The target is calcium/calmodulin-dependent protein kinase type II from Ascaridoidea.

Target sequence: MACVGDDALTFCSIAAQKQEIVRVTQQLLDAISCKDYESYSKLCDPSMTCFEPEALGNLIEGMDFHKFYFDNNTAVRGPKIHTTLLNPNVHLMGDEGACIAYIRLTQFIDRNGEARSRQAQETRVWQKRNGRGWVCIHLHRTGAPSSVNTADCHQ

Starting minibinder: GVYVEITPDEIKVFFDDDDRIFVLRFEEIVKITGDPDAEVRSAQVLDGYLLIFVKNKNGRIKAVPVKLN

The two are predicted to dock like this:
């Protein structure tokens, strides 16, 4: 199909779908930055799975691990954590699945009043749900841990 | 720092600058999870909590946060 034909409509639909995946990912990251667990959890499957440095190599299921970070992160002082989504790349898997990879830049003021910057690599798998839109079903995070305290808050 | 020891019966947390030892018995983990077949895979201390990674009877791993104070 030409640009106005079936192939052009398919290409435009694919680009729009990829932009939607970037948008919902940014929406999720904004919920984290605002410490808004309710908005965050609405974008996640209740059985969401996760690899995370602080999970010590375990594949974690469920939202309790994520809620812990919203409830117990007291490392920042003052205003909200600022999060930037860098270099997103979206892979569509039919009309109802997508995988996005990106660098997550987190900027905050630590408890000593100093500006800090952390980077993490994240891959998220999204699935379209009837009547709900897109939900995240899996996260793989490397680099900086979800806690912004420091790397030496562990043994 | 902090040292975590896991045995079949309990988890102990030792603090470098404190003679205090925090002890969590396996029976308490069963109470918290509601799963008598719970298997502790690992644990660490984060932000004043003991985070326990527990495998349930279905082979799935959940994080169980327990406040140290």
């Amino acid at each position: 199909m030409a640009c106005v034909g079936d192939d052009a409509l398919t290409f435009c639909s694919i680009a729009a779908q990829k932009q939607e995946i970037v948008r919902v990912t940014q929406q999720l990251l904004d919920a984290i930055s605002c410490k808004d667990y309710e908005s965050y959890s609405k974008l996640c499957d209740p059985s969401m799975t996760c690899f995370e440095p602080e999970a010590l190599g375990n594949l974690i299921e469920g939202m309790d691990f994520h809620k812990f970070y919203f409830d117990n992160n007291t490392a920042v002082r003052g205003p909200k954590i600022h999060t930037t989504l860098l270099n997103p790349n979206v892979h569509l898997m039919g009309d109802e699945g997508a995988c996005i990879a990106y660098i997550r830049l987190t900027q905050f003021i630590d408890r000593n009043g100093e500006a800090r910057s952390r980077q993490a690599q994240e891959t998220r798998v999204w699935q379209k749900r009837n009547g709900r839109g897109w939900v995240c079903i899996h996260l793989h995070r490397t680099g900086a841990p979800s806690s912004v305290n420091t790397a030496d808050c562990h043994q | 720092g902090v040292y975590v020891e896991i045995t079949p019966d309990e988890i102990k947390v030792f603090f470098d600058d404190d003679d205090r030892i925090f002890v969590l018995r396996f029976e308490e983990i069963v109470k918290i999870t509601g799963d008598p077949d719970a298997e502790v895979r690992s644990a660490q201390v984060l932000d004043g909590y003991l985070l326990i990674f527990v495998k349930n009877k279905n082979g799935r791993i959940k994080a169980v946060p327990v406040k140290l104070n």

Nothing here is measured in a lab: both the structures and the effects of the edits are computed predictions.

The first design is Ile61Asn, and predicted binding is essentially unchanged. The binder's Ile61 lies against the target's Asn58 and Ile60 and forms a backbone-to-backbone hydrogen bond with target Glu61. Asparagine keeps that bond and the Ile60 contact, and trades Asn58 for target Leu59, whose backbone it also hydrogen-bonds. The new polar interaction may simply offset the lost hydrophobic surface. The starting sequence remains the incumbent.

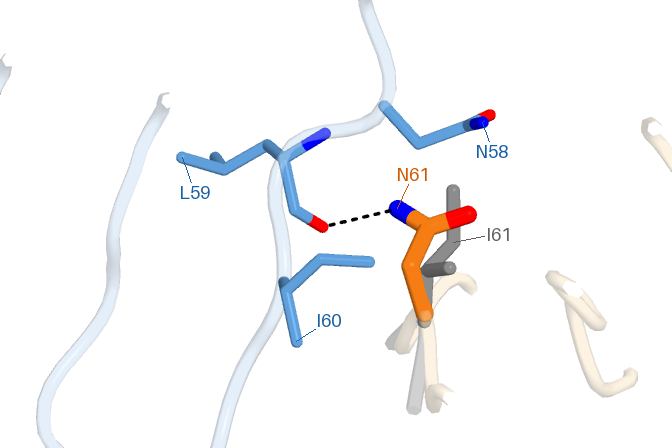
Ile61Asn beside target Asn58, Leu59 and Ile60, with the old side chain in gray, the new one in orange and target residues in blue. These views use one predicted model apiece and draw its polar contacts as dashes; the discussion ignores those that don't recur across predictions.

Tyr49His/Lys62Arg is predicted to strengthen binding. At binder position 49, the smaller histidine ring does what tyrosine did, resting on target Phe68 and hydrogen-bonding to Asn72. Lys62 only grazes the target, whereas Arg62 forms a salt bridge with target Asp64. Binder Leu46 meanwhile loses touch with target Tyr69. The salt bridge is a plausible source of the gain, but the edits are not tested separately. This design becomes the incumbent.

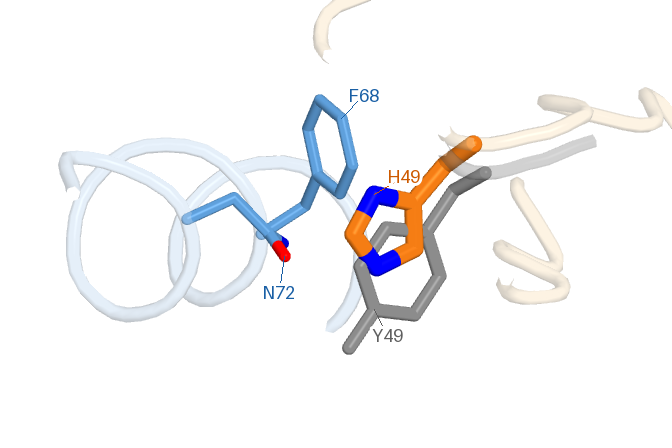
Tyr49His with the target's Phe68 and Asn72.

With Leu51Tyr/Pro65Trp, predicted affinity decreases sharply. In the incumbent, binder Leu51 sits on target Phe65 and binder Pro65 on target Phe68, both helix residues. The variant has no reliable docked arrangement, so its contacts cannot be read. Two bulky rings may crowd a surface that suits compact side chains, though either edit could be responsible. Both are dropped.

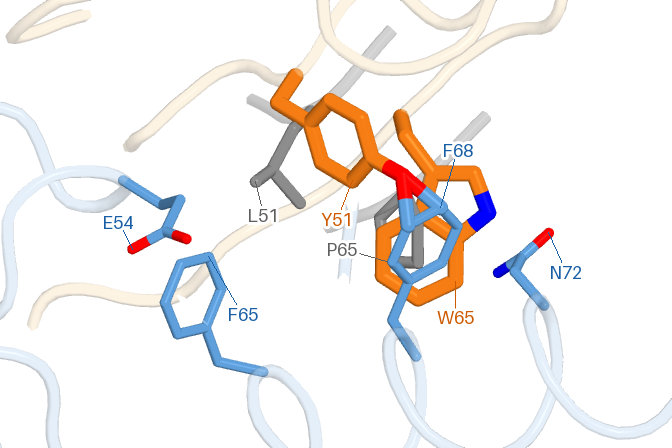
Leu51Tyr/Pro65Trp with target Glu54, Phe65, Phe68 and Asn72.

Leu51Trp/Ile61Lys is predicted to be very damaging, and again the binder cannot be placed with confidence. Tryptophan replaces the leucine against target Phe65, while lysine puts a charge where isoleucine met target Asn58 and Ile60. Both designs with a large aromatic at binder position 51 fare badly, which suggests limited room there, but each carries a second edit. The incumbent stays.

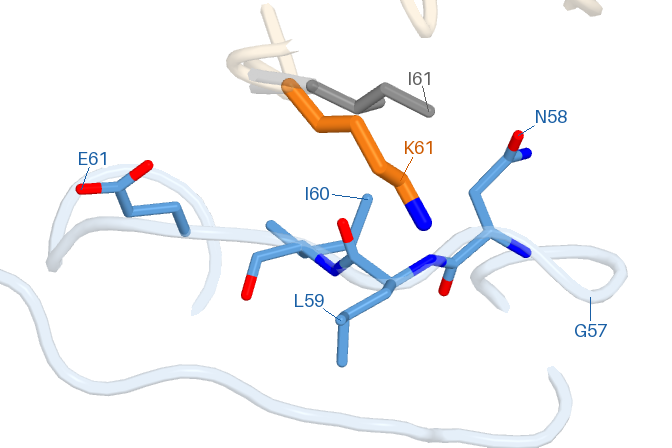
Ile61Lys, with the variant laid onto the earlier design's pose, near target Gly57, Asn58, Leu59, Ile60 and Glu61.

Phe53Asn/Ala63Ile is predicted to diminish binding greatly. The binder's Phe53, on a central strand of the binding face, nestles among target Ala55, Leu56, Asn58, Ile60 and Phe65, and binder Ala63 touches that same Phe65. No trustworthy complex emerges for the variant. A small polar amide would probably fill this largely hydrophobic site poorly, and isoleucine may be too big for the alanine's place. Neither edit is kept.

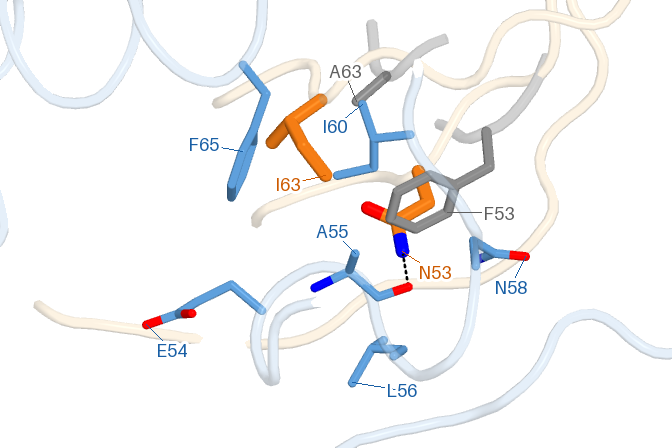
Phe53Asn/Ala63Ile among target Glu54, Ala55, Leu56, Asn58, Ile60 and Phe65.

For Ala43Tyr/Ala63Ile, predicted binding is reduced. Binder Ala43 only brushes target Leu56, and Ala63 lies against target Phe65. The variant's placement is too uncertain to show what either replacement does. Ile63 has now appeared in two weaker designs, hinting that this spot favors something small, although tyrosine could also disturb the binder's own strand. The incumbent holds.

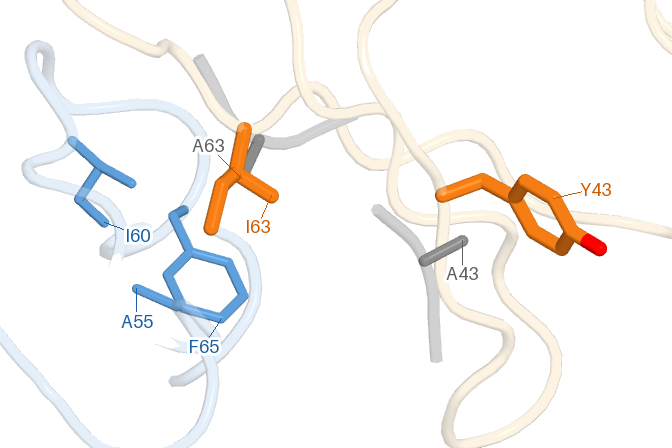
Ala43Tyr/Ala63Ile with target Ala55, Ile60 and Phe65.

Ala63Met/Pro65Tyr is predicted to weaken binding. Methionine extends beyond target Phe65 to reach Phe68, and tyrosine keeps the proline's contact with Phe68. Elsewhere, however, binder Leu46 loses target Glu54 and binder Phe53 loses target Asn58. The larger side chains may nudge the sheet out of position, gaining contact at one edge at the expense of the rest. The pair is discarded.

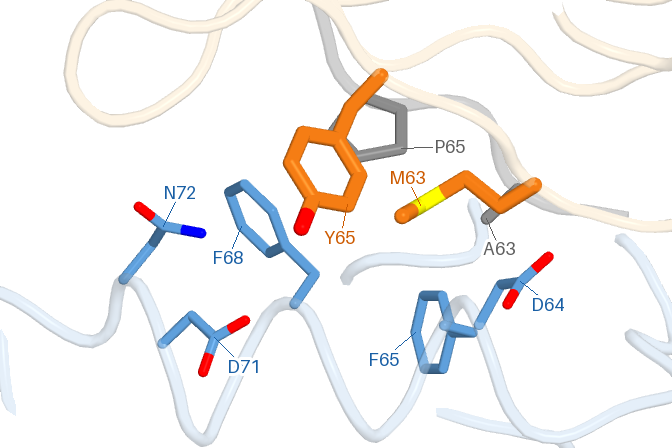
Ala63Met/Pro65Tyr near target Asp64, Phe65, Phe68, Asp71 and Asn72.

Phe53Trp alone makes predicted affinity decrease steeply. Phenylalanine fits between the target's Ala55, Leu56, Asn58, Ile60 and Phe65, but with tryptophan there is no dependable binding mode. Since the replacement is still aromatic, the likely problem is the size or shape of the indole. Together with the asparagine design, this suggests a site closely matched to phenylalanine, which stays.

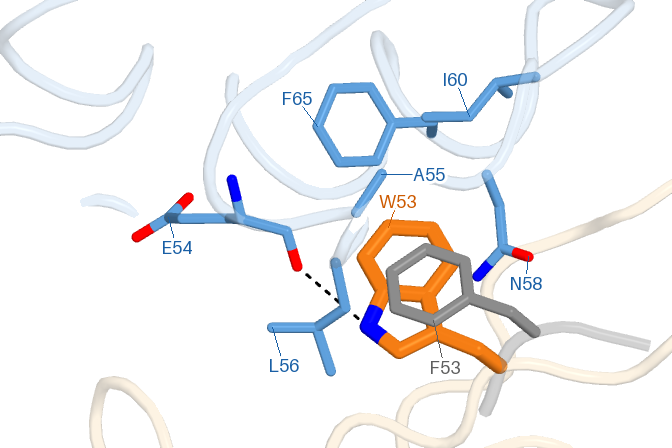
Phe53Trp among target Glu54, Ala55, Leu56, Asn58, Ile60 and Phe65.

Asp47Phe/Pro65Ile is predicted to boost binding. Asp47, in a binder loop, hydrogen-bonds to target Asn149. Phenylalanine gives that up and instead lies against target Phe68, Tyr69, Asn72 and Asn73, while Ile65 keeps the proline's contact with Phe68. Binder Leu46 regains target Tyr69 but loses Glu54, and binder Arg62 now forms a salt bridge with target Glu61.

Better coverage of the aromatic patch could explain the gain. So could replacing proline with isoleucine, which is well suited to a strand. Both edits are carried forward in the new incumbent.

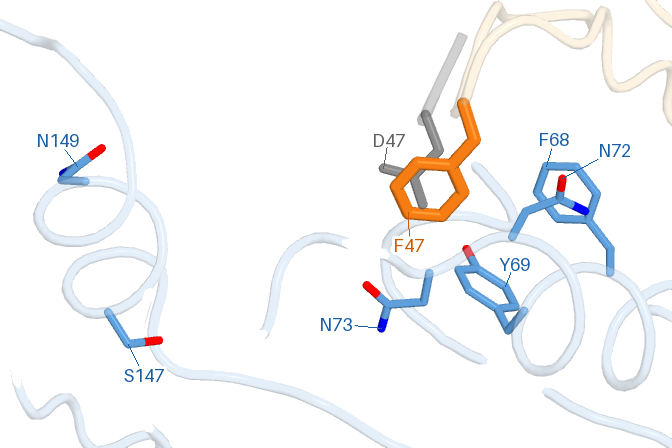
Asp47Phe with target Phe68, Tyr69, Asn72, Asn73, Ser147 and Asn149.

Gln44Ile is predicted to be advantageous. The binder's glutamine hydrogen-bonds to the backbone of target Glu54 and touches Leu56. Isoleucine cannot make that bond, but fits against both residues. Binder Phe47 also picks up target Ser147, while Phe53 loses target Leu56. As this is a lone edit, the gain belongs to it, and a compact hydrophobic group seems worth more here than the hydrogen bond. This becomes the incumbent.

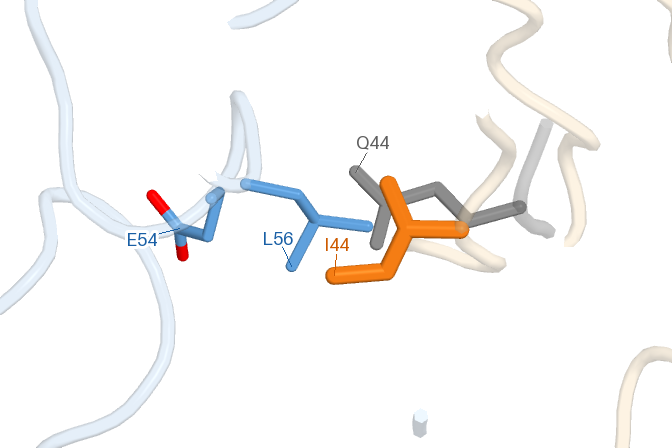
Gln44Ile beside target Glu54 and Leu56.

Arg41Leu leaves predicted binding about where it was. Either side chain at this binder position only skims target Asn58, so the charge appears to contribute little. Binder Phe53 recovers its contact with target Leu56, without any evident benefit. The incumbent keeps Arg41.

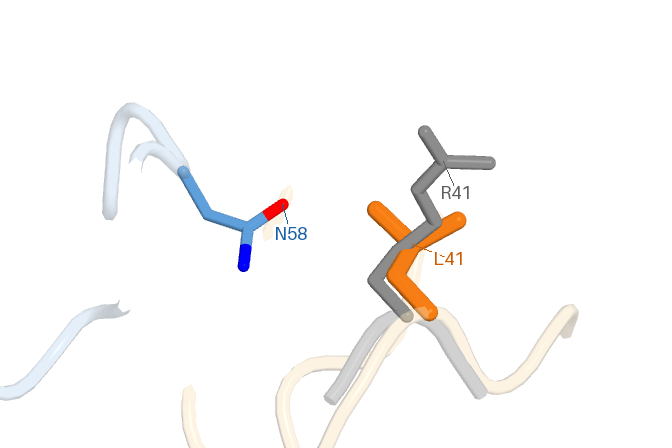
Arg41Leu near target Asn58.

Predicted binding is greatly reduced by Arg60Tyr/Arg62Lys. In the incumbent, both binder arginines lie against target Glu61 and form salt bridges with it. Tyr60 still touches the glutamate but has no charge to pair with it, while Lys62 keeps a salt bridge but loses the close packing. Binder Phe47 also loses target Ser147. This acidic site appears to favor the two arginines, though the design cannot show which matters more. Both are retained.

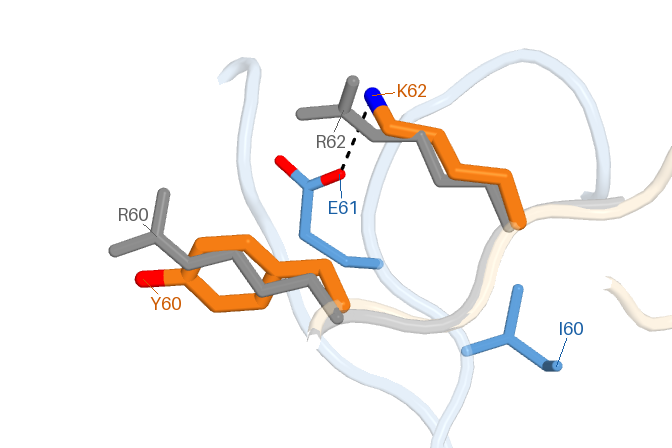
Arg60Tyr/Arg62Lys with target Ile60 and Glu61.

Ile44Phe is predicted to weaken binding substantially. The ring still touches target Leu56 but no longer meets Glu54. Binder Ser42 loses its hydrogen bond to target Asn58 and Phe47 loses target Ser147, although binder Ile65 gains target Asp64. With isoleucine ahead of both glutamine and phenylalanine, position 44 seems to need a hydrophobic side chain small enough to leave its neighbors seated. Ile44 stays.

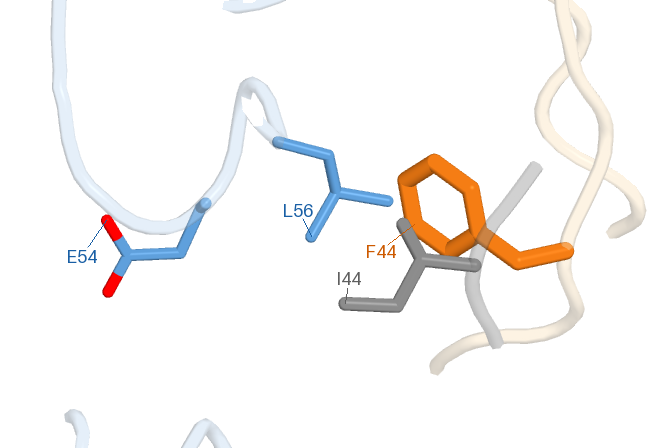
Ile44Phe beside target Glu54 and Leu56.

Leu46Tyr is predicted to be severely damaging. Binder Leu46 sits among target Glu54, Phe68 and Tyr69. Tyrosine keeps all of these, reaches target Ser147 and hydrogen-bonds to both Glu54 and Ser147, while binder Ile44 loses Glu54. The contacts do not readily explain so large a drop. Crowding or the cost of burying a hydroxyl may contribute, and extra hydrogen bonds are evidently no guarantee of a better prediction. The incumbent is unchanged.

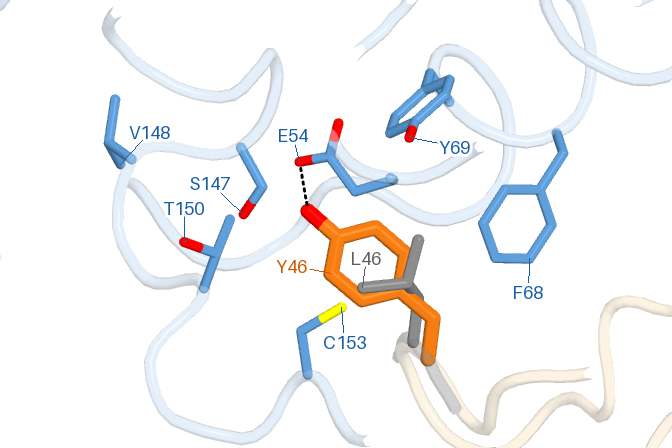
Leu46Tyr with target Glu54, Phe68, Tyr69, Ser147, Val148, Thr150 and Cys153.

Val2Pro/His49Met is predicted to be tolerated, with no clear gain or loss. Binder position 2 makes no consistent contact with the target as either residue. By this stage His49 rests on target Phe68 without its earlier hydrogen bond, and methionine supplies the same contact. A ring therefore seems optional at position 49. Neither edit is adopted.

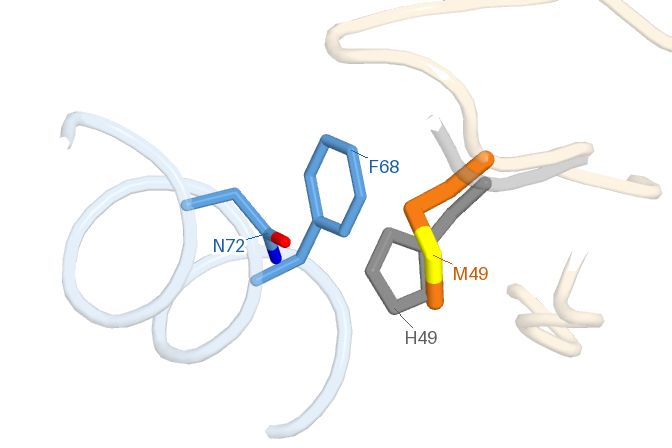
His49Met with target Phe68 and Asn72.

With Phe47Thr, predicted affinity hardly moves. The phenylalanine spreads across target Phe68, Tyr69, Asn72, Asn73 and Ser147, whereas threonine only grazes Phe68 and Asn72. Binder His49 regains its hydrogen bond to target Asn72, which may compensate, and Leu46 loses target Tyr69. The ring thus looks dispensable, so the earlier gain from Asp47Phe/Pro65Ile may owe more to removing the aspartate or to introducing Ile65. The incumbent keeps Phe47.

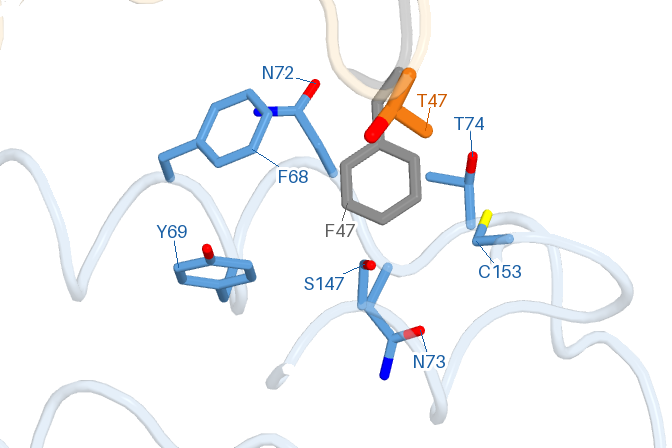
Phe47Thr with target Phe68, Tyr69, Asn72, Asn73, Thr74, Ser147 and Cys153.

The best design overall carries Gln44Ile/Asp47Phe/Tyr49His/Lys62Arg/Pro65Ile. Its predicted binding is far better than that of the starting sequence, and its interface is modelled with confidence.

Final sequence: GVYVEITPDEIKVFFDDDDRIFVLRFEEIVKITGDPDAEVRSAIVLFGHLLIFVKNKNGRIRAVIVKLN

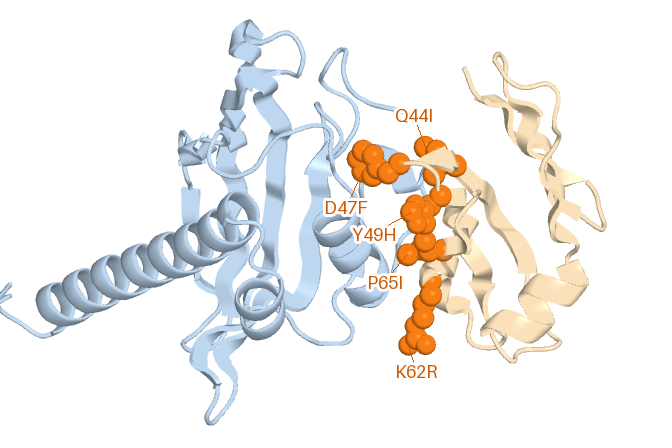
The whole final complex, with the target in pale blue, the binder in pale orange and the side chains that differ from the start as orange spheres.

For this target, the predictions favor a sheet of closely fitted hydrophobic side chains. Binder Phe53 sits against target Glu54, Ala55, Ile60 and Phe65, with Ile44 on Glu54 and Leu56. Binder Leu46, Leu51, Ala63 and Ile65 cover the target's aromatic patch of Phe65, Phe68 and Tyr69. Around that core, the favored design has arginines at binder positions 60 and 62 paired with target Glu61, a backbone hydrogen bond from position 61 to that same glutamate, and Ser42 hydrogen-bonded to target Asn58.

There is more freedom at the binder's margins, where Arg or Leu at 41, Phe or Thr at 47, His or Met at 49, and Ile or Asn at 61 give similar predictions. The main thing to avoid is extra bulk in the core: Phe44, Tyr46 and Trp53 are each predicted to be very damaging on their own. Large aromatics at 51 or 65, larger residues at 63, Asn53, Lys61 and replacement of the arginine pair are also disfavored, though that evidence comes only from paired edits.